# Nanobody variants against a betaproteobacterial hydrogenase maturation protease

The target is a hydrogenase maturation protease from Betaproteobacteria.

Target sequence: MHVVVIAVGNDARGDDALGPMLLTRVTEAGFTGVKTQLEFQLQVEHALDLAGADLVLFIDAAHGLRHPCELQELEPARATPAFSHALAPEAVLAVLEQLEGHAPPSFQLSVRGERFGLGEALSPLAEEAFDHAWELLATLLSAPGLLAWRRLAGMHRH

Starting nanobody: DVQLVESGGGLVQPGGSLRLSCAASGFTFSDYHMGWFRQAPGKEREFIGTIFPKTGLPWYAVSEKGRFTISRDNSKNTLYLQMNSLRPEDTAVYYCARVDFSSYDFANNYWGQGTLVTVSS

This is the structural model for those sequences.
Amino acid sequence: MHVVVIAVGNDARGDDALGPMLLTRVTEAGFTGVKTQLEFQLQVEHALDLAGADLVLFIDAAHGLRHPCELQELEPARATPAFSHALAPEAVLAVLEQLEGHAPPSFQLSVRGERFGLGEALSPLAEEAFDHAWELLATLLSAPGLLAWRRLAGMHRH
Amino acid sequence: DVQLVESGGGLVQPGGSLRLSCAASGFTFSDYHMGWFRQAPGKEREFIGTIFPKTGLPWYAVSEKGRFTISRDNSKNTLYLQMNSLRPEDTAVYYCARVDFSSYDFANNYWGQGTLVTVSS
């Protein structure tokens, strides 16, 4: 089982540090078969980093989430961007699909953030969201599998 | 030896409420995902939802429509299911489980013996 975990974020910009912080925790925990990668933003060449993975997880901070974190299964974007300076995960998957004829099953863990200013500390809201997101992330990586990840992504909160 | 004992089932009228409890022993309760399932007569066992051990945040099957609330008290090793606005189709045996998300069809879950809930006029 080869799992690729890509966190997107800038630890100098308040709650945008959530992805980097979660990825540090993953590295420290030492999950077997998990490759970690940190990026400020996704670009076309990152499609090559996903090749050969059995599962892919993208982690980012998001504004406006109703809940502390959300897990969603992703599909490659239906239209490949002609010009892009920053790509959504679905666009990166579409690039890989064009190059190789398929993309690995992929998921996004979105973590609730509130403030993203340069030099800002992590907000109390993001500190809470981090704890919830870490518990879900550790669940996903402790026994990774497509069935388990689809079950967790298919659940909802009230 | 893992033990899960459900209680609080019974007869309730449509529109009523009921709270189920599950007493857990034989393992460190605060380390494990817990959940509720039910099995109506003649049907397969159905997942209702789970609750994570550390944050205590519940997650529900897509079919759950906001009438049920899962909670846990790690200091009492107890899992709860609050059921509101009950309907005749909620009639089932309700099972407490220690949930294993990695197993096919929850085959590695530990199960209680169940408690019967009957919703009828």

All structures and effects described here are computed predictions, and none rests on a binding measurement.

## P53H

Swapping the binder's P53 (in CDR2, numbered sequentially) for histidine is predicted to destabilize the complex severely. The proline only grazes target E135, yet with histidine the nanobody cannot be placed reliably. Proline may therefore matter more for loop shape than for direct contact. The starting design remains the template for the next swap.

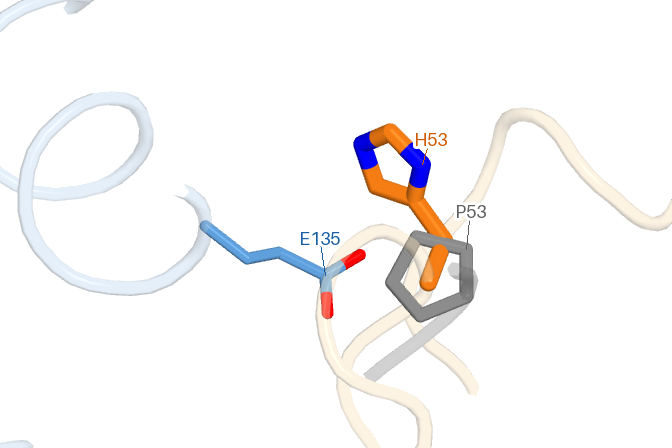
P53H laid onto the earlier design's pose, with the old side chain in gray, the new one in orange and target E135 in blue. Only one of the repeated predictions is pictured each time, with dashes for its possible hydrogen bonds; the text counts only contacts that most of the models share.

## Y104E

With Y104E in CDR3, the modelled interface improves. Tyrosine and glutamate both rest against L147 in a target helix, and the glutamate shows no new hydrogen bond or salt bridge, so the contacts do not explain the gain. This design becomes the template.

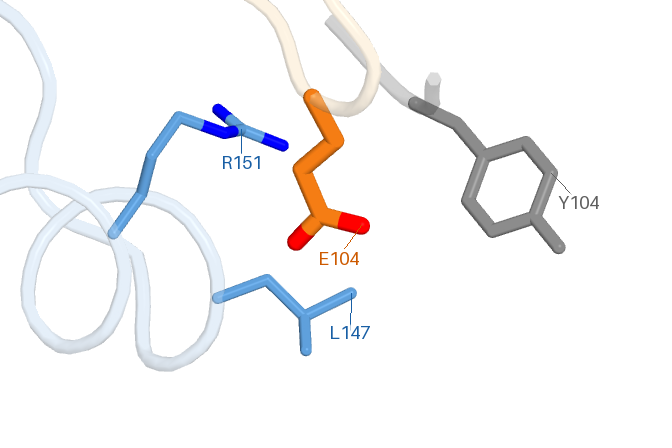
Y104E with target L147 and R151.

## L57F

Computed binding goes up when L57 in CDR2 becomes phenylalanine. Leucine lies against target H132 and R157, and the larger ring keeps both while also reaching target P68. One comparison cannot establish whether that extra reach causes the gain. The template now carries F57 and E104.

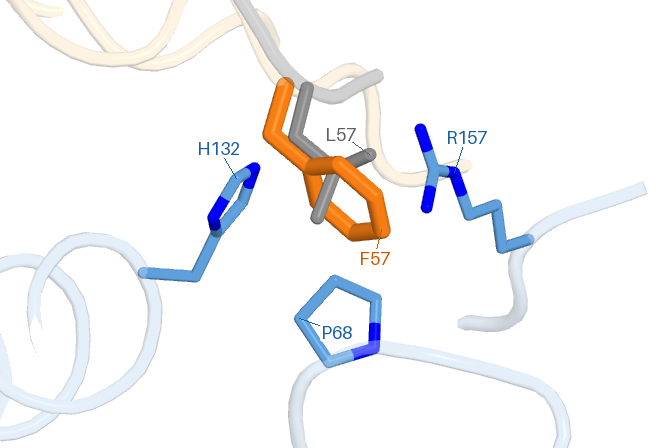
L57F with target P68, H132 and R157.

## T55S

The CDR2 swap T55S is expected to give a weaker binder. Threonine touches target H132 and E135 and hydrogen-bonds to E135 through both backbone and side chain. Serine keeps the bonds and the H132 contact, but neither it nor binder P53 fits against E135 any longer. Threonine's methyl group probably supplies a close fit that the hydroxyl alone cannot, and T55 stays.

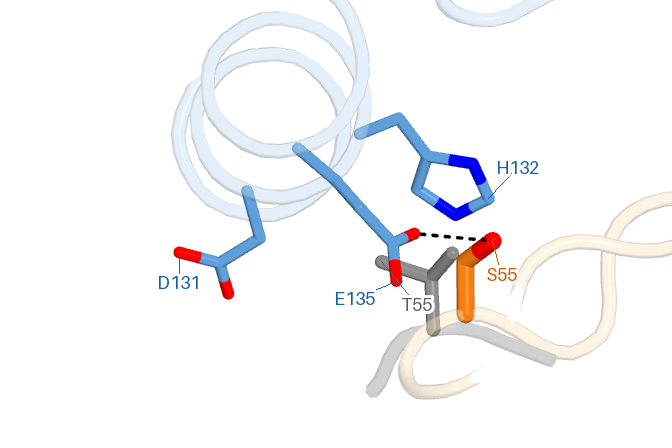
T55S with target D131, H132 and E135.

## T50W

The modelled interface deteriorates sharply with T50W in CDR2. The small threonine touches target M155, while tryptophan touches both M155 and L152. Despite the added contact, the indole may be too bulky for a spot where binder F47 and W59 also gather around M155. The template keeps T50.

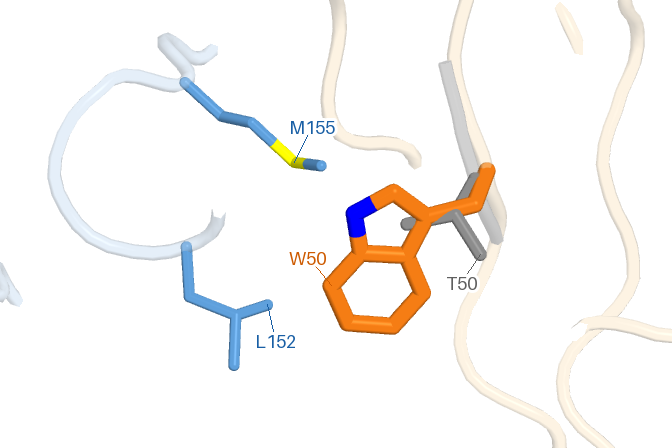
T50W with target L152 and M155.

## T55H

Histidine in place of the binder's T55 sends computed binding far down. The hydrogen bonds to target E135 persist, but the side chain trades target H132 for D131. Elsewhere, binder P53 loses E135 and binder W59 gains target L136. A plausible reading is that the ring cannot sit where the compact threonine does, even though it can still bond. The swap is dropped.

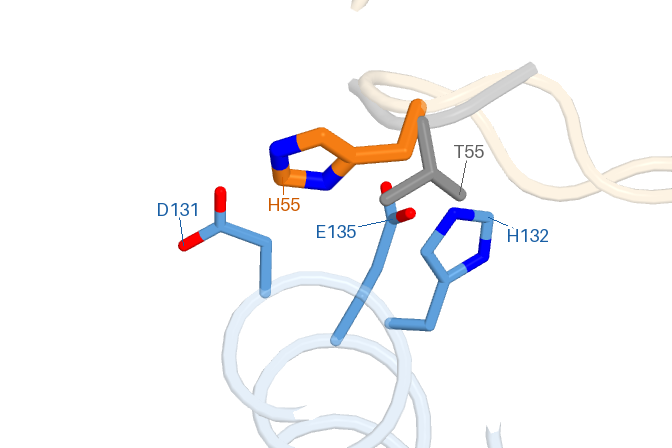
T55H with target D131, H132 and E135.

## T55I

T55I is predicted to destabilize the complex. Isoleucine is branched like threonine and touches target D131, H132 and E135, but with no hydroxyl it bonds to E135 only through its backbone. Binder W59 also shifts from target H156 toward L136 and L152, and binder F57 loses target P68. Taken together, the swaps here suggest that the site needs both threonine's hydroxyl and its compact branched shape. The template is unchanged.

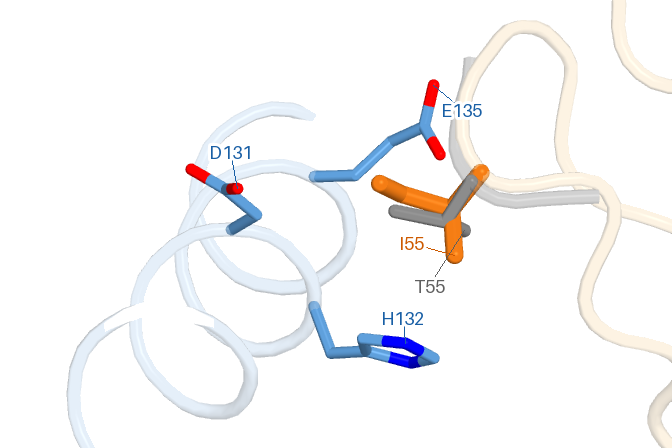
T55I with target D131, H132 and E135.

## F52V

The design with F52V in CDR2 is expected to be a much weaker binder. In the starting complex, the phenylalanine lies across target E135, L136 and L152, a helical patch whose leucines suit a large nonpolar ring. Valine yields no dependable model of the complex, probably because it is too short to cover that surface. F52 is retained.

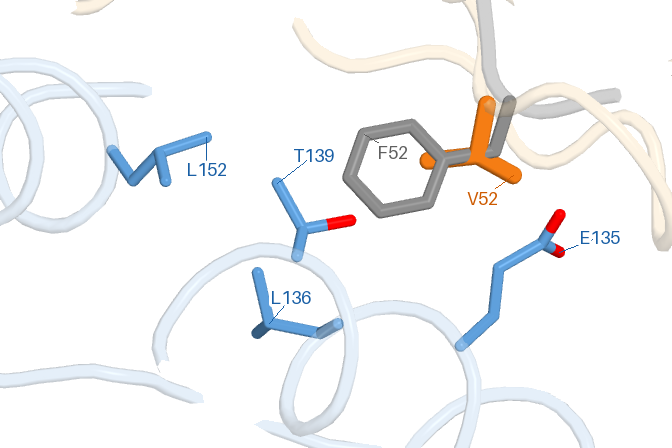
F52V with target E135, L136, T139 and L152.

## K54Y

Computed binding is essentially unchanged by K54Y in CDR2. Lysine lies against target E135, whereas tyrosine leans on target D131, and binder P53 loses its touch on E135. The backbone hydrogen bond from position 54 to E135 survives, which suggests that the main chain matters more here than the positive charge. The template keeps K54.

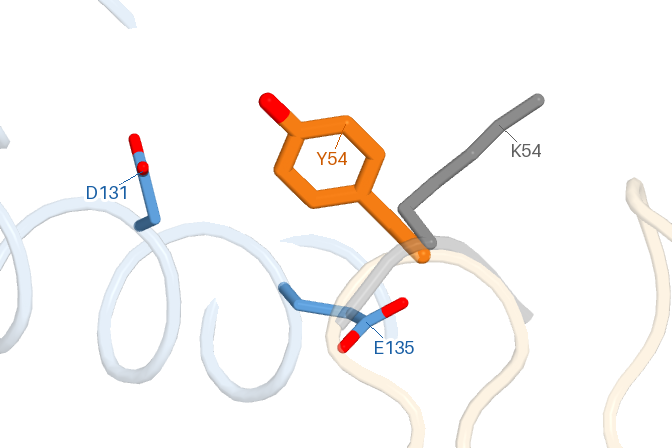
K54Y with target D131 and E135.

## F52K

Replacing the binder's F52 with lysine is predicted to destabilize the complex greatly. No trustworthy binding arrangement emerges, so there are no new contacts to compare. Lysine has the length that valine lacks, but a flexible, charged chain is probably a poor substitute for a flat ring against target L136, even with the acidic E135 next door. The swap is not kept.

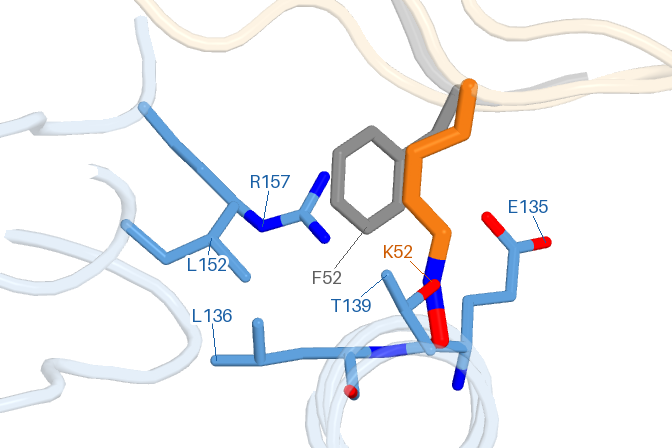
F52K with target E135, L136, T139, L152 and R157.

## E104W

The modelled interface holds about steady with E104W in CDR3. Tryptophan keeps the contact with target L147 and adds a backbone hydrogen bond to target R151, while binder W59 picks up target L136. These additions bring no clear benefit. Since a large neutral ring does about as well as glutamate, negative charge seems unnecessary at this position. E104 stays in the template.

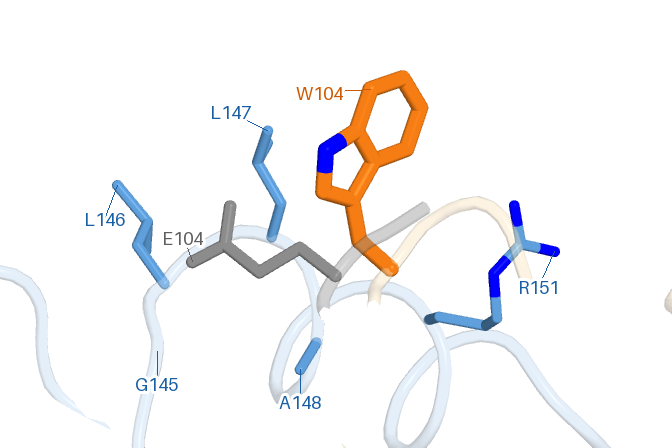
E104W with target G145, L146, L147, A148 and R151.

## P53R

Computed binding drops steeply with P53R. In the template, the proline rests against target E135. Arginine might seem a natural partner for that acid, but the model finds no convincing placement for this nanobody. As with histidine, losing proline's backbone constraint may disturb CDR2, and added bulk could contribute. P53 remains.

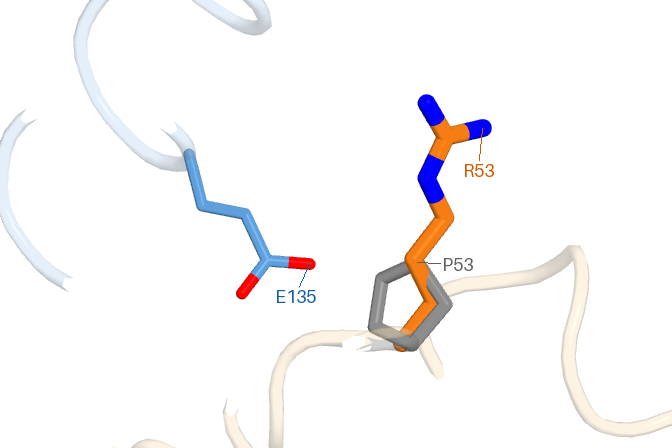
P53R with target E135.

## F52H

F52H makes the modelled interface deteriorate badly. Histidine preserves a flat aromatic ring, yet the binder's position on the target becomes uncertain, as it does with valine and lysine. Its ring is smaller and more polar than phenylalanine's, so the patch around target L136 appears to require size and hydrophobicity together. The template keeps F52.

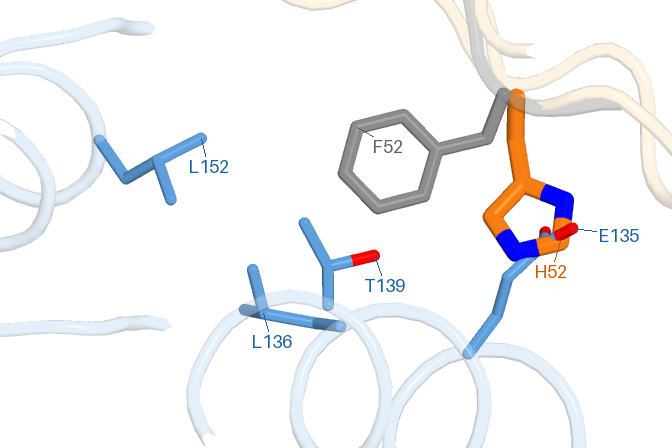
F52H laid onto the earlier design's pose, with target E135, L136, T139 and L152.

## F57I

The F57I design is expected to bind about as well as the template. Isoleucine holds on to target H132 and R157 but gives up P68, while binder W59 gains target L136. Neither an aromatic ring nor the P68 contact therefore seems essential at position 57. With no clear advantage to the swap, F57 carries forward.

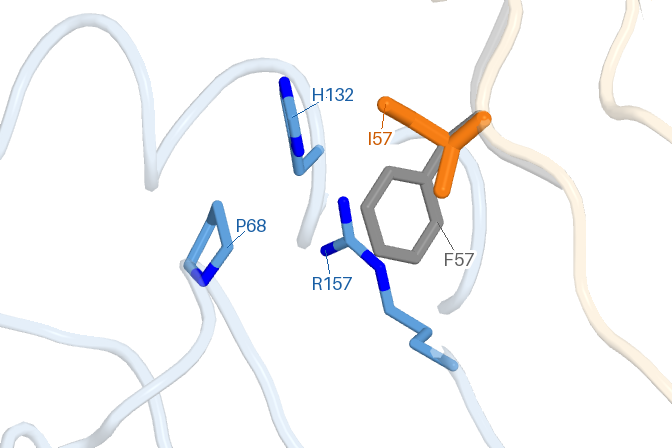
F57I with target P68, H132 and R157.

## F106H

With F106H in CDR3, computed binding goes down. Phenylalanine lies against target R151, and histidine keeps that contact while adding a hydrogen bond to it. A phenyl ring is generally a better partner for cation–π interaction with arginine, and the new bond may not repay the cost of taking a polar ring out of water. F106 stays.

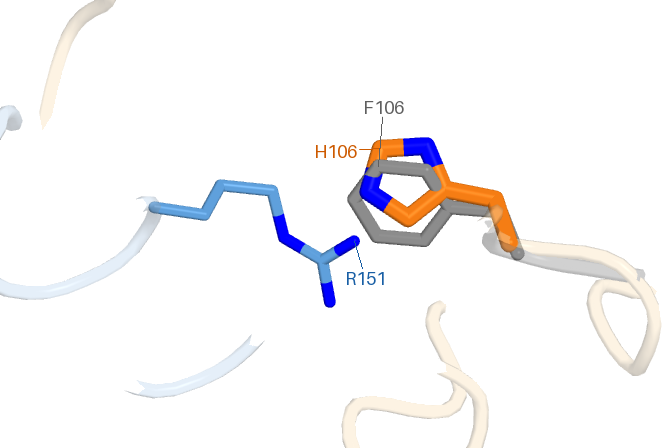
F106H with target R151.

## P53A

Alanine at the binder's position 53 is predicted to destabilize the complex strongly. A backbone hydrogen bond to target E135 replaces the proline's side-chain contact, and binder H33 shifts its packing from target T139 to E135. Because alanine is small, bulk alone cannot account for the losses at this position. The likelier common cause is that proline's ring holds CDR2 in a shape that fits the target helix. The template is unchanged.

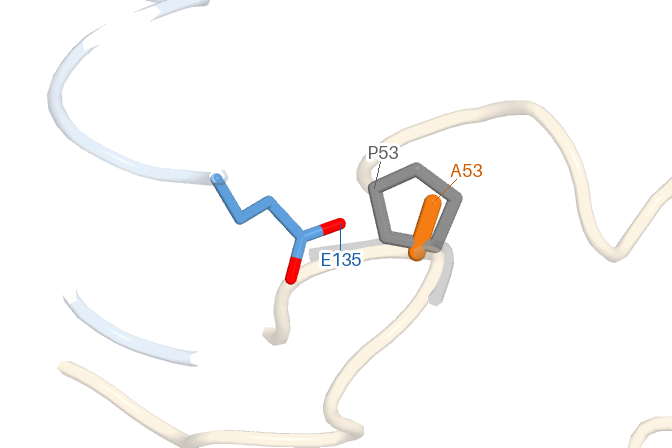
P53A with target E135.

## F57Q

The F57Q design is expected to be a stronger binder. Glutamine touches target H132 and R157 without reaching P68, and binder P53 loses its contact with target E135. A polar amide may suit these polar neighbors, but it shows no new hydrogen bond, and the contacts leave the gain unexplained. Q57 joins the template.

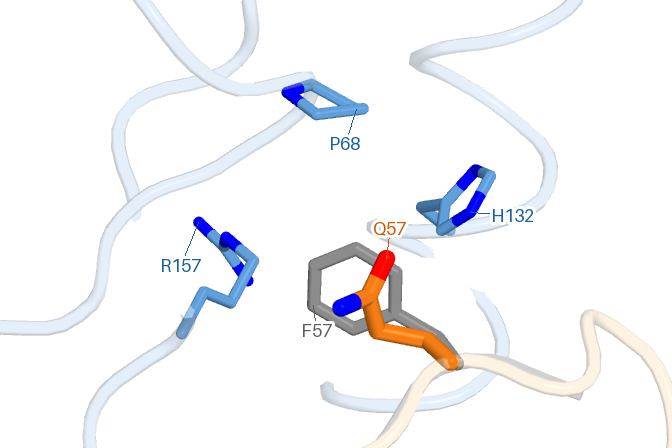
F57Q with target P68, H132 and R157.

## L57Q and Y104E together

The best design overall differs from the start by L57Q and Y104E. Its computed binding is far higher, and its interface is predicted with confidence.

Final nanobody: DVQLVESGGGLVQPGGSLRLSCAASGFTFSDYHMGWFRQAPGKEREFIGTIFPKTGQPWYAVSEKGRFTISRDNSKNTLYLQMNSLRPEDTAVYYCARVDFSSEDFANNYWGQGTLVTVSS

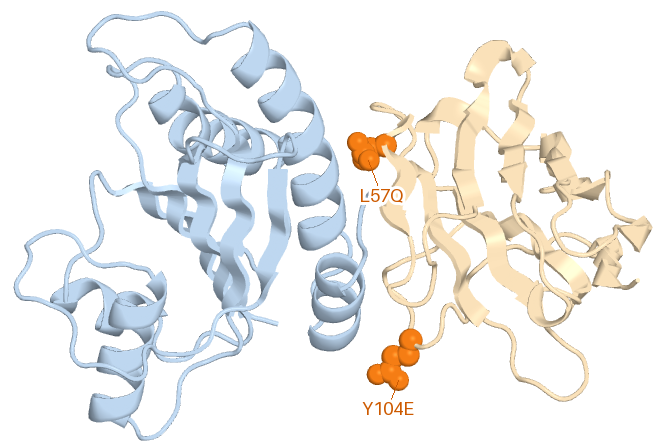
The whole final complex, with the target in pale blue, the binder in pale orange and the side chains changed by L57Q and Y104E as orange spheres.

The predictions favor a binder whose CDR2 fits closely against the target helix running through D131 to T139. That fit calls for a large nonpolar ring at F52, which covers target E135, L136 and T139 in the final model, and for proline at 53, probably to shape the loop. It also calls for threonine at 55, which both touches and hydrogen-bonds to target E135. Position 54 bonds to E135 through its backbone and accepts lysine or tyrosine.

Toward the target's C-terminus, the models prefer the small T50 to tryptophan beside target M155, and F106 to histidine against target R151. Binder F47, W59, Y60, A61 and E64 hold the target's tail from M155 to H158, while binder H33 bonds to target T139 and binder F101 lies against target T139, R151 and L152. No swap tests these residues, so their value is inferred from contacts alone.

The room for variation lies at binder positions 57 and 104. Glutamine does best of the residues tried at 57, and at 104 glutamate does better than tyrosine, with tryptophan about level with glutamate. The predictions argue against replacing P53, making F52 smaller or more polar, altering the shape or hydroxyl of T55, or putting a bulky ring at 50. They also caution against choosing a swap just because it adds a contact or hydrogen bond, since several designs do so while computed binding stays level or falls.